The target was the Cthe-2314-like HEPN domain-containing protein from Nitrobacteraceae, possibly a single domain of it.

Target sequence: MTVAGNPEWKDACAVIGEIALLYTALDHQVNHIVIEVMSLAPSPLLEPVVATLDTRQKIEMLKAHAKHIRQKDWKKAVQTHADRMERIARIRNAACHTPLVPKSKGGFEFAPAAASKLLKSITIIDREKYTSDRLTLEQVREAIPVAEKTLGGGENILDNFRKLRTEMARRKLISAK

Starting minibinder sequence: SVDLRPFGVPKDEQDFLFFLLGTFTRSDDPNDKAVGAILKAYVDEIVALARAGKGEKRINELVDASFRLVYNYI

Structure prediction before any mutation:
Amino acid sequence: MTVAGNPEWKDACAVIGEIALLYTALDHQVNHIVIEVMSLAPSPLLEPVVATLDTRQKIEMLKAHAKHIRQKDWKKAVQTHADRMERIARIRNAACHTPLVPKSKGGFEFAPAAASKLLKSITIIDREKYTSDRLTLEQVREAIPVAEKTLGGGENILDNFRKLRTEMARRKLISAK
Amino acid sequence: SVDLRPFGVPKDEQDFLFFLLGTFTRSDDPNDKAVGAILKAYVDEIVALARAGKGEKRINELVDASFRLVYNYI
């Protein structure tokens, strides 16, 4: 099978590539969010260490720490961010690990995943919405604007926590680093 | 409307302080509202002193207290 010059193949690659690149940006960003939200001392040596942690571990660290955030808006922002990252991670992992195969009438679709694994990852909830055991390109495409919004939300979280820490340091209310 | 720079408070600090005040006072959470009320009392005194053109030491004590209140609560 040849895919060279096929616009439907290029569209599928663009969708998968975009979610993969946005996920990479989110994973890079979450290293800084973990440092700021958990009040770790920022350092050029710390950032590479945090970057070696699994993304799943970083998400769980944020979920656990959010339970101790008392301001409602800041708490909800961190909780929402962790939940959205978890959803995007699942979609990106599925999209990057499921082969695309040709459809009989043209175009491409994801090959079926093992039913039990797919059911565990996406359903247990709304069978009408997830009656198929296949990931669809439309689901990945729909995740792109969610990933973009999530990246923007992460920047807002960083700005708030950084400003508070740096202001405390500027006014000598905590130790400067 | 008020400018705290003559009292040693940079514009970005003032902007962030007023942002924090808005965040807490607009919240529907009772504990956030209680903290917001204390923060508002601090900011109202800061504004009054600044408009009177005096009280630089007290203004900075209240700015410090405001940020300490938020930091310890968050």

All structures and changes in binding were computed, not measured, and reflect how a prediction model judged each variant's interface.

## Mutant 1: F24A

The replacement F24A, in the binder's first helix, was predicted to destabilize the complex severely. F24 had packed against Q71 in a target loop, whereas alanine made no lasting contact with the target. The binder's neighboring T23 picked up a contact with target D73, but this evidently did not compensate. A broad aromatic ring can cover a glutamine side chain in a way that a methyl group cannot, which probably explains the loss. The starting design remained the current lead.

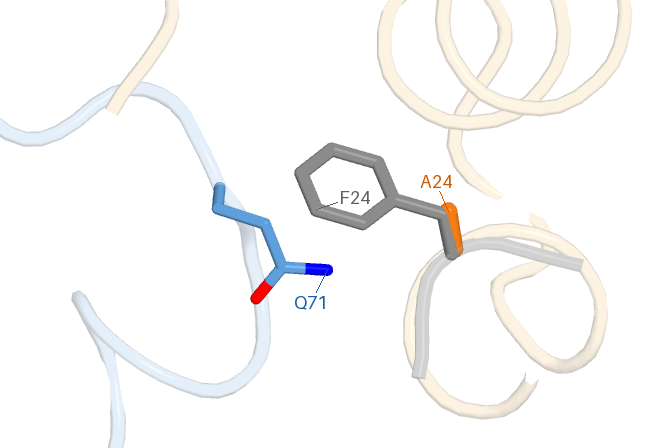
F24A beside target Q71, with the old side chain in gray, the new one in orange and target residues in blue. In every panel, a dashed line is a polar contact in that particular model; the discussion ignores those that don't recur across predictions.

## Mutant 2: F16Y

F16Y, also in the first helix, gave a poorer predicted binder than the current lead. F16 had rested on K163 and L164 of a target helix. Tyrosine kept that packing, extended it to target E167 and formed a hydrogen bond to the backbone of L164. Elsewhere, however, binder F19 lost touch with target N160, and the backbone of binder N72 lost its hydrogen bond to target R70. Accommodating the hydroxyl may have shifted the binder enough to cost more than the new bond was worth, and the replacement was dropped.

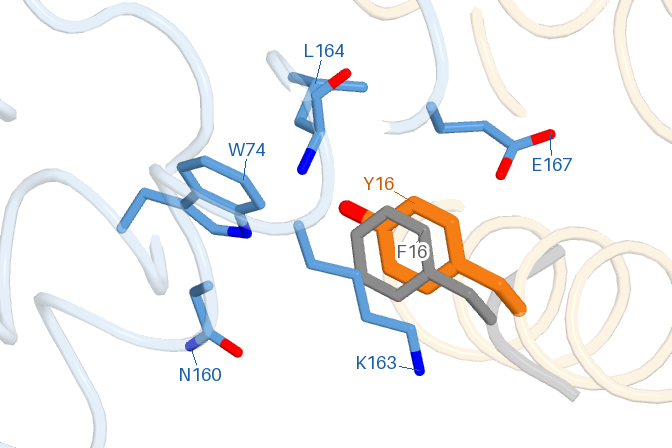
F16Y with target W74, N160, K163, L164 and E167.

## Mutant 3: D32T

With D32T in its second helix, the binder ranked far lower. D32 had packed against target Q71 and formed hydrogen bonds to both Q71 and the backbone of target K72. The mutant could not be placed on the target with confidence, so its contacts were unknown. Threonine is uncharged and branches close to the backbone, and it likely could not reproduce the way the aspartate's carboxylate engaged this loop. D32 was retained.

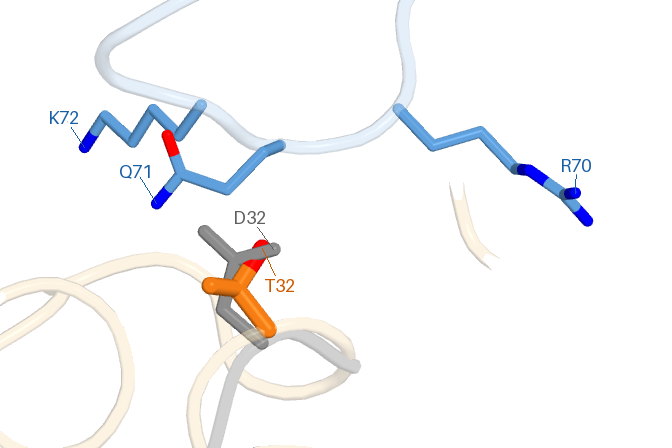
D32T, with the mutant laid onto the earlier design's pose, near target R70, Q71 and K72.

## Mutant 4: Y71E

Y71E, near the end of the binder's third helix, left predicted binding about the same. The tyrosine had lain across a hydrophobic patch formed by target L164, M168 and I174. Glutamate still touched L164 and M168 but not I174, and binder E13 stopped packing against target R170. The nonpolar stem of glutamate may have supplied enough of the packing, which would make the ring and its reach to I174 dispensable. The current lead kept its tyrosine.

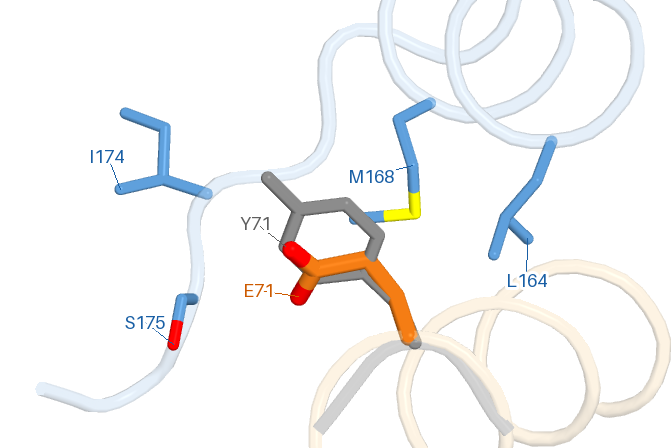
Y71E with target L164, M168, I174 and S175.

## Mutant 5: D32E

The mutant carrying D32E underperformed in silico by a wide margin. As with threonine, no reliable binding pose emerged to compare with the aspartate's hydrogen bonds to target Q71 and the K72 backbone. Glutamate preserves the negative charge and adds only a methylene group, so charge alone was not enough. Together, the two replacements suggested that this loop needed a carboxylate held at just the distance aspartate provides. The current lead was unchanged.

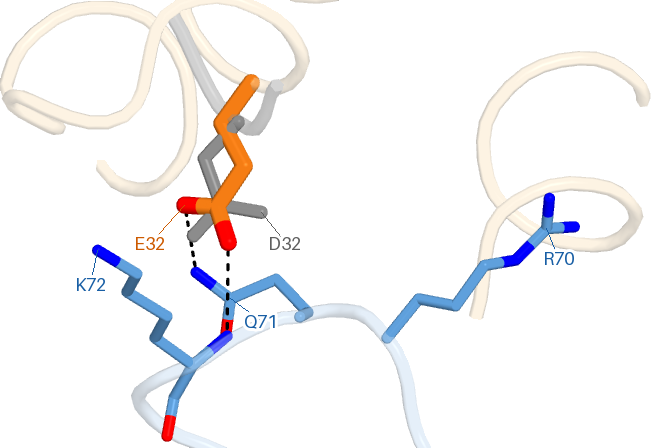
D32E near target R70, Q71 and K72.

## Mutant 6: D29N

D29N, in the loop between the binder's first two helices, was predicted to bind worse. Aspartate and asparagine both packed against target K72, so the contacts did not explain the difference. The two are nearly identical in shape, and one plausible reading is that the negative charge helped attract the lysine even without a direct salt bridge. The replacement was not kept.

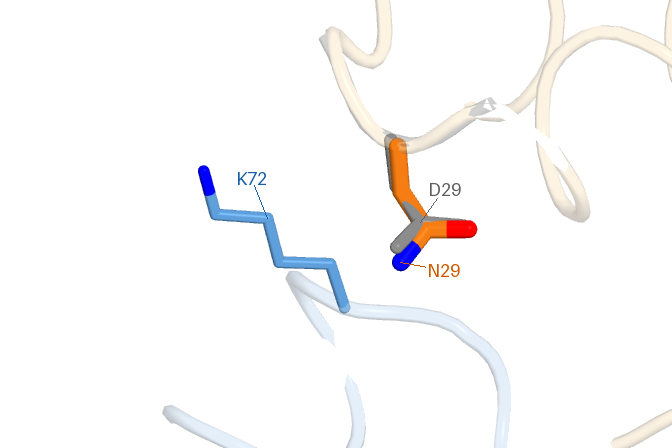
D29N beside target K72.

## Mutant 7: F24R

Introducing F24R into the first helix made the design a much poorer predicted binder. Where phenylalanine had packed on target Q71, arginine left the binder's placement too uncertain to assign contacts. Since both a small side chain and a long, charged one had fared badly here, the position appeared to need a large nonpolar surface, and size alone would not do. A positive charge may also have been unwelcome near target R70 and K72. F24 stayed in the current lead.

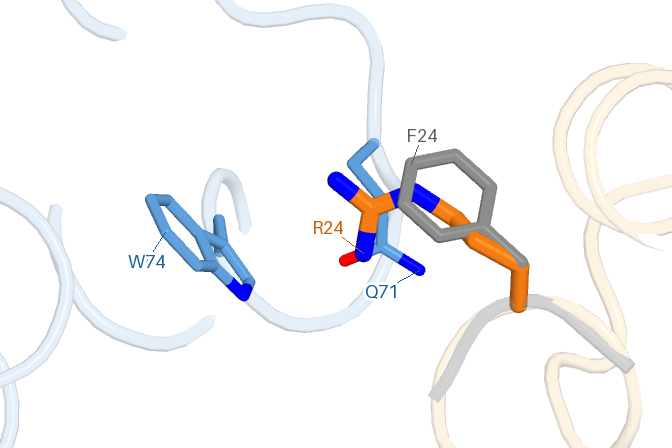
F24R, with the mutant superimposed on the earlier design's pose, near target Q71 and W74.

## Mutant 8: E13D

E13D, early in the first helix, ranked far below the current lead. E13 had formed salt bridges with target R170 and R171 and packed against E167 and R170, despite lying close to the like charge of E167. Aspartate kept the salt bridges and the unfavorable neighbor but lost the packing. The adjacent binder residue D12 also lost its salt bridge to R170. The shorter side chain probably could not pair with the arginines while preserving the surrounding fit, and it was not carried forward.

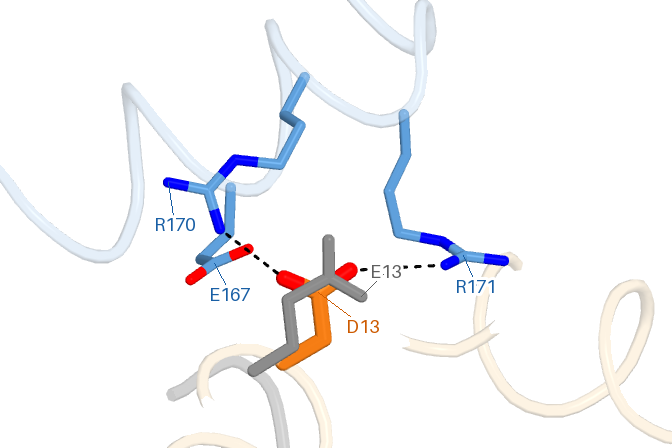
E13D with target E167, R170 and R171.

## Mutant 9: E13W

At the same position, E13W was predicted to destabilize the complex. Tryptophan packed against target E167 and removed the repulsion there, but gave up the salt bridges to R170 and R171. Binder D12 again lost its bridge to R170, and binder F67 came away from R171. New packing appeared between binder F16 and target N160, and between binder D64 and target R171.

The penalty was smaller than for aspartate, even though aspartate had kept the charge. This suggested that reach and packing mattered here alongside charge, and only glutamate offered all of them. E13 was retained.

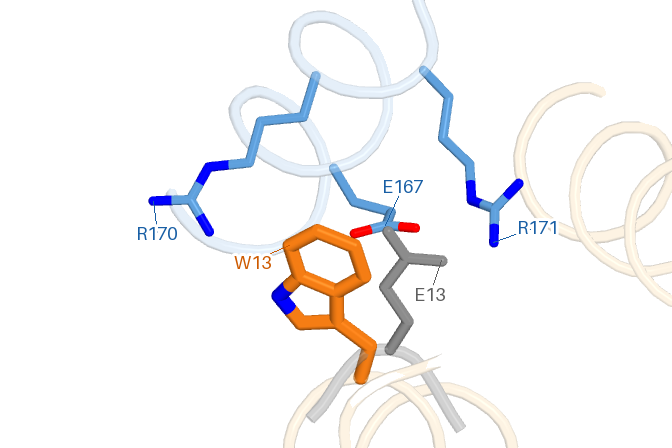
E13W with target E167, R170 and R171.

## Mutant 10: F19V

The first-helix replacement F19V underperformed in silico. F19 had packed against N160 on the target helix, while valine had no consistent contact with the target. Binder E13 also lost its packing on target R170, although the same loss had been tolerated in the Y71E mutant. The likelier cause was that valine was too short to reach N160, and it is also less favorable in a helix. The current lead stood.

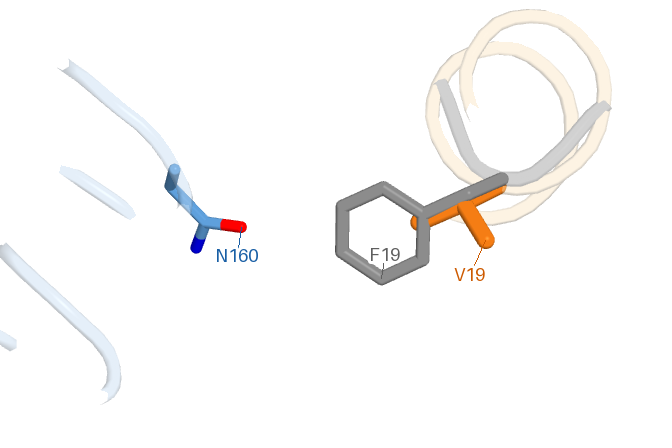
F19V beside target N160.

## Mutant 11: S27K

S27K, in the loop after the first helix, lowered the design's ranking. Serine had only grazed target Q71 and K72. Lysine reached target D73, packing against it and forming a salt bridge, but the neighboring binder residue D28 lost its own bridge to target K72. The added positive charge may have disturbed the pairing between this acidic binder loop and K72, making the exchange of salt bridges a net loss. The serine was kept.

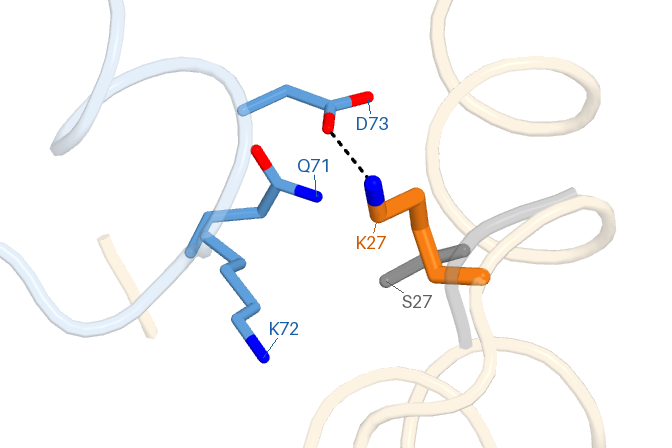
S27K with target Q71, K72 and D73.

## Mutant 12: L4M

L4M, in the loop at the binder's N-terminus, outperformed the current lead in silico. Neither leucine nor methionine was in sustained contact with the target, so the interface contacts offered no explanation. Methionine is unbranched and more flexible, and it may have settled better against the rest of the binder, though this was conjecture. The mutant became the current lead.

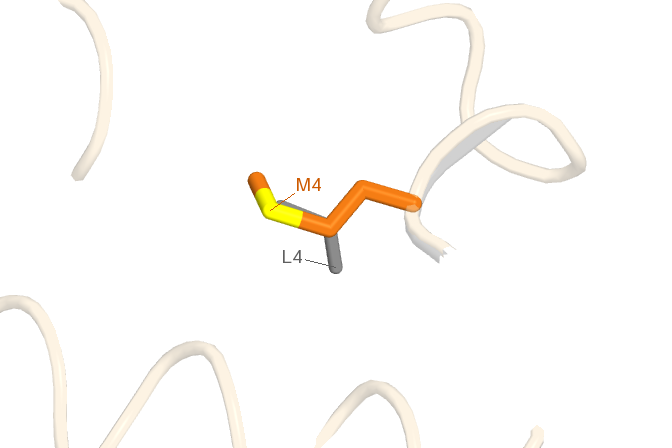
L4M, with no target residue close enough to be drawn.

## Mutant 13: I38T

Adding I38T, in the second helix, to the M4 design was predicted to stabilize the complex. This position lay away from direct contact with the target both before and after the replacement. The only change in contacts was the loss of a hydrogen bond between the backbones of binder I74 and target R70, which did not account for the gain. Threonine keeps isoleucine's branching but is smaller and more polar, so an indirect effect on how the binder's helices sat together was possible. The design with both L4M and I38T became the current lead.

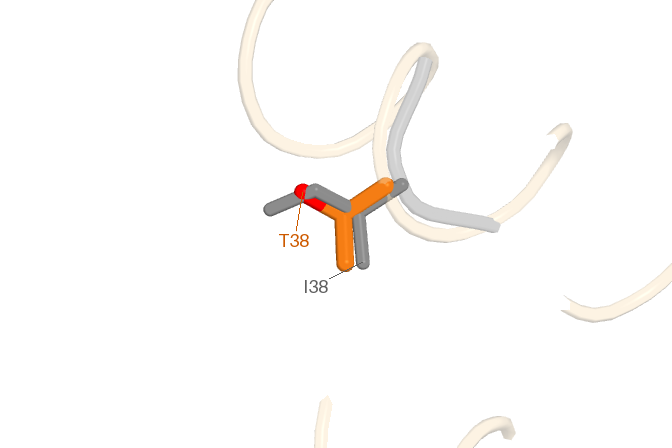
I38T, which has no target residue near enough to show.

## Mutant 14: F67Y

The third-helix replacement F67Y ranked about level with the current lead. F67 had packed against target E167 and R171. Tyrosine stayed on E167 but traded R171 for L164, and binder R68 gained a contact with target L173. These changes seemed to offset one another, with either aromatic ring able to lie along the target helix. The replacement was not adopted.

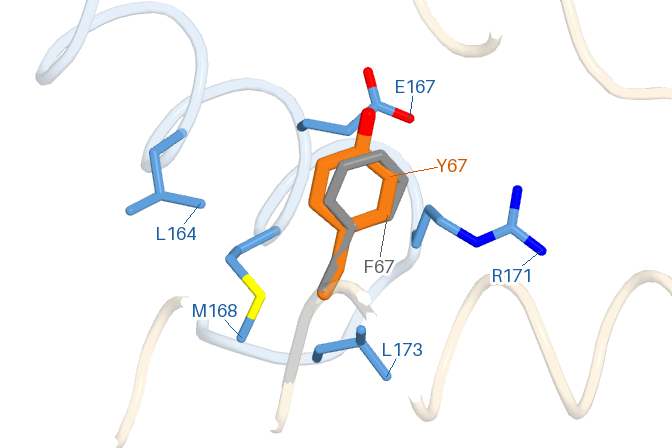
F67Y with target L164, E167, M168, R171 and L173.

## Mutant 15: I74V

I74V, at the binder's C-terminus, made no appreciable difference to predicted binding. Isoleucine had packed against target Q71 and W74. Valine kept W74 and touched target F161 and L164 in place of Q71, while binder Y73 gained a hydrogen bond to the backbone of target R70. This largely hydrophobic spot apparently accepted either branched side chain. The current lead kept I74.

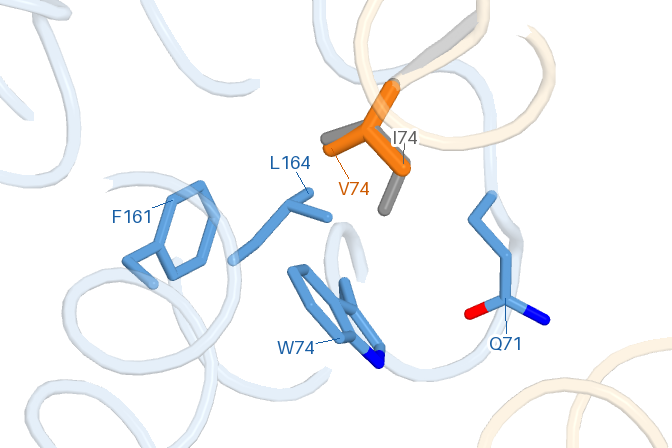
I74V with target Q71, W74, F161 and L164.

## Final design

The best design was mutant 13, which carried L4M and I38T. It was predicted to bind far better than the starting design, and its interface was modelled with confidence.

Final sequence: SVDMRPFGVPKDEQDFLFFLLGTFTRSDDPNDKAVGATLKAYVDEIVALARAGKGEKRINELVDASFRLVYNYI

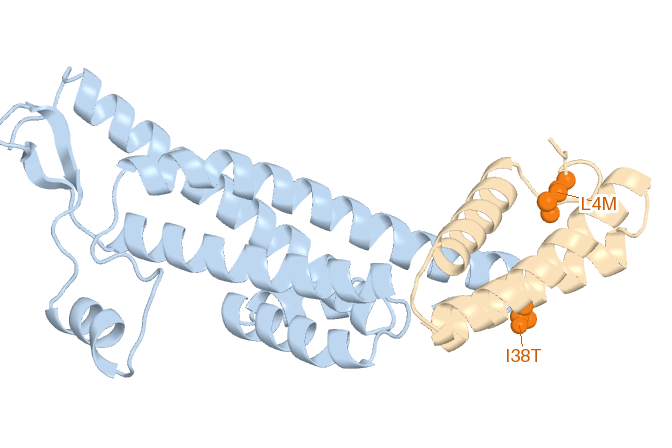
The final complex, with the target in pale blue, the binder in pale orange and the side chains that differ from the start as orange spheres.

## What the target wants from a binder

The predictions favored a binder that engaged both the target's R70–D73 loop and the helix running from N160 to R171. At the loop, they favored the large nonpolar ring of binder F24 against Q71, and specifically aspartate at binder position 32 to hydrogen bond with Q71 and the K72 backbone. Negative charge near target K72, supplied by binder D28 and D29, also appeared helpful.

Along the target helix, they favored glutamate at binder position 13 to pack and pair with R170 and R171, and phenylalanine at positions 16 and 19 to cover K163, L164 and N160. Binder D12 and D64 also formed salt bridges with those arginines, but were never replaced. The binder's C-terminal region was more forgiving, tolerating tyrosine at 67, glutamate at 71 and valine at 74.

The predictions argued against changing the length of the acidic side chains at binder positions 13 and 32, shrinking the rings at 19 and 24, neutralizing D29, or putting positive charge at 24 or 27. A new hydrogen bond or salt bridge did not pay off when existing contacts were lost with it, as in F16Y and S27K. Both predicted gains, M4 and T38, lay outside the contact surface, so the results favored preserving the key interface side chains while exploring the rest of the binder.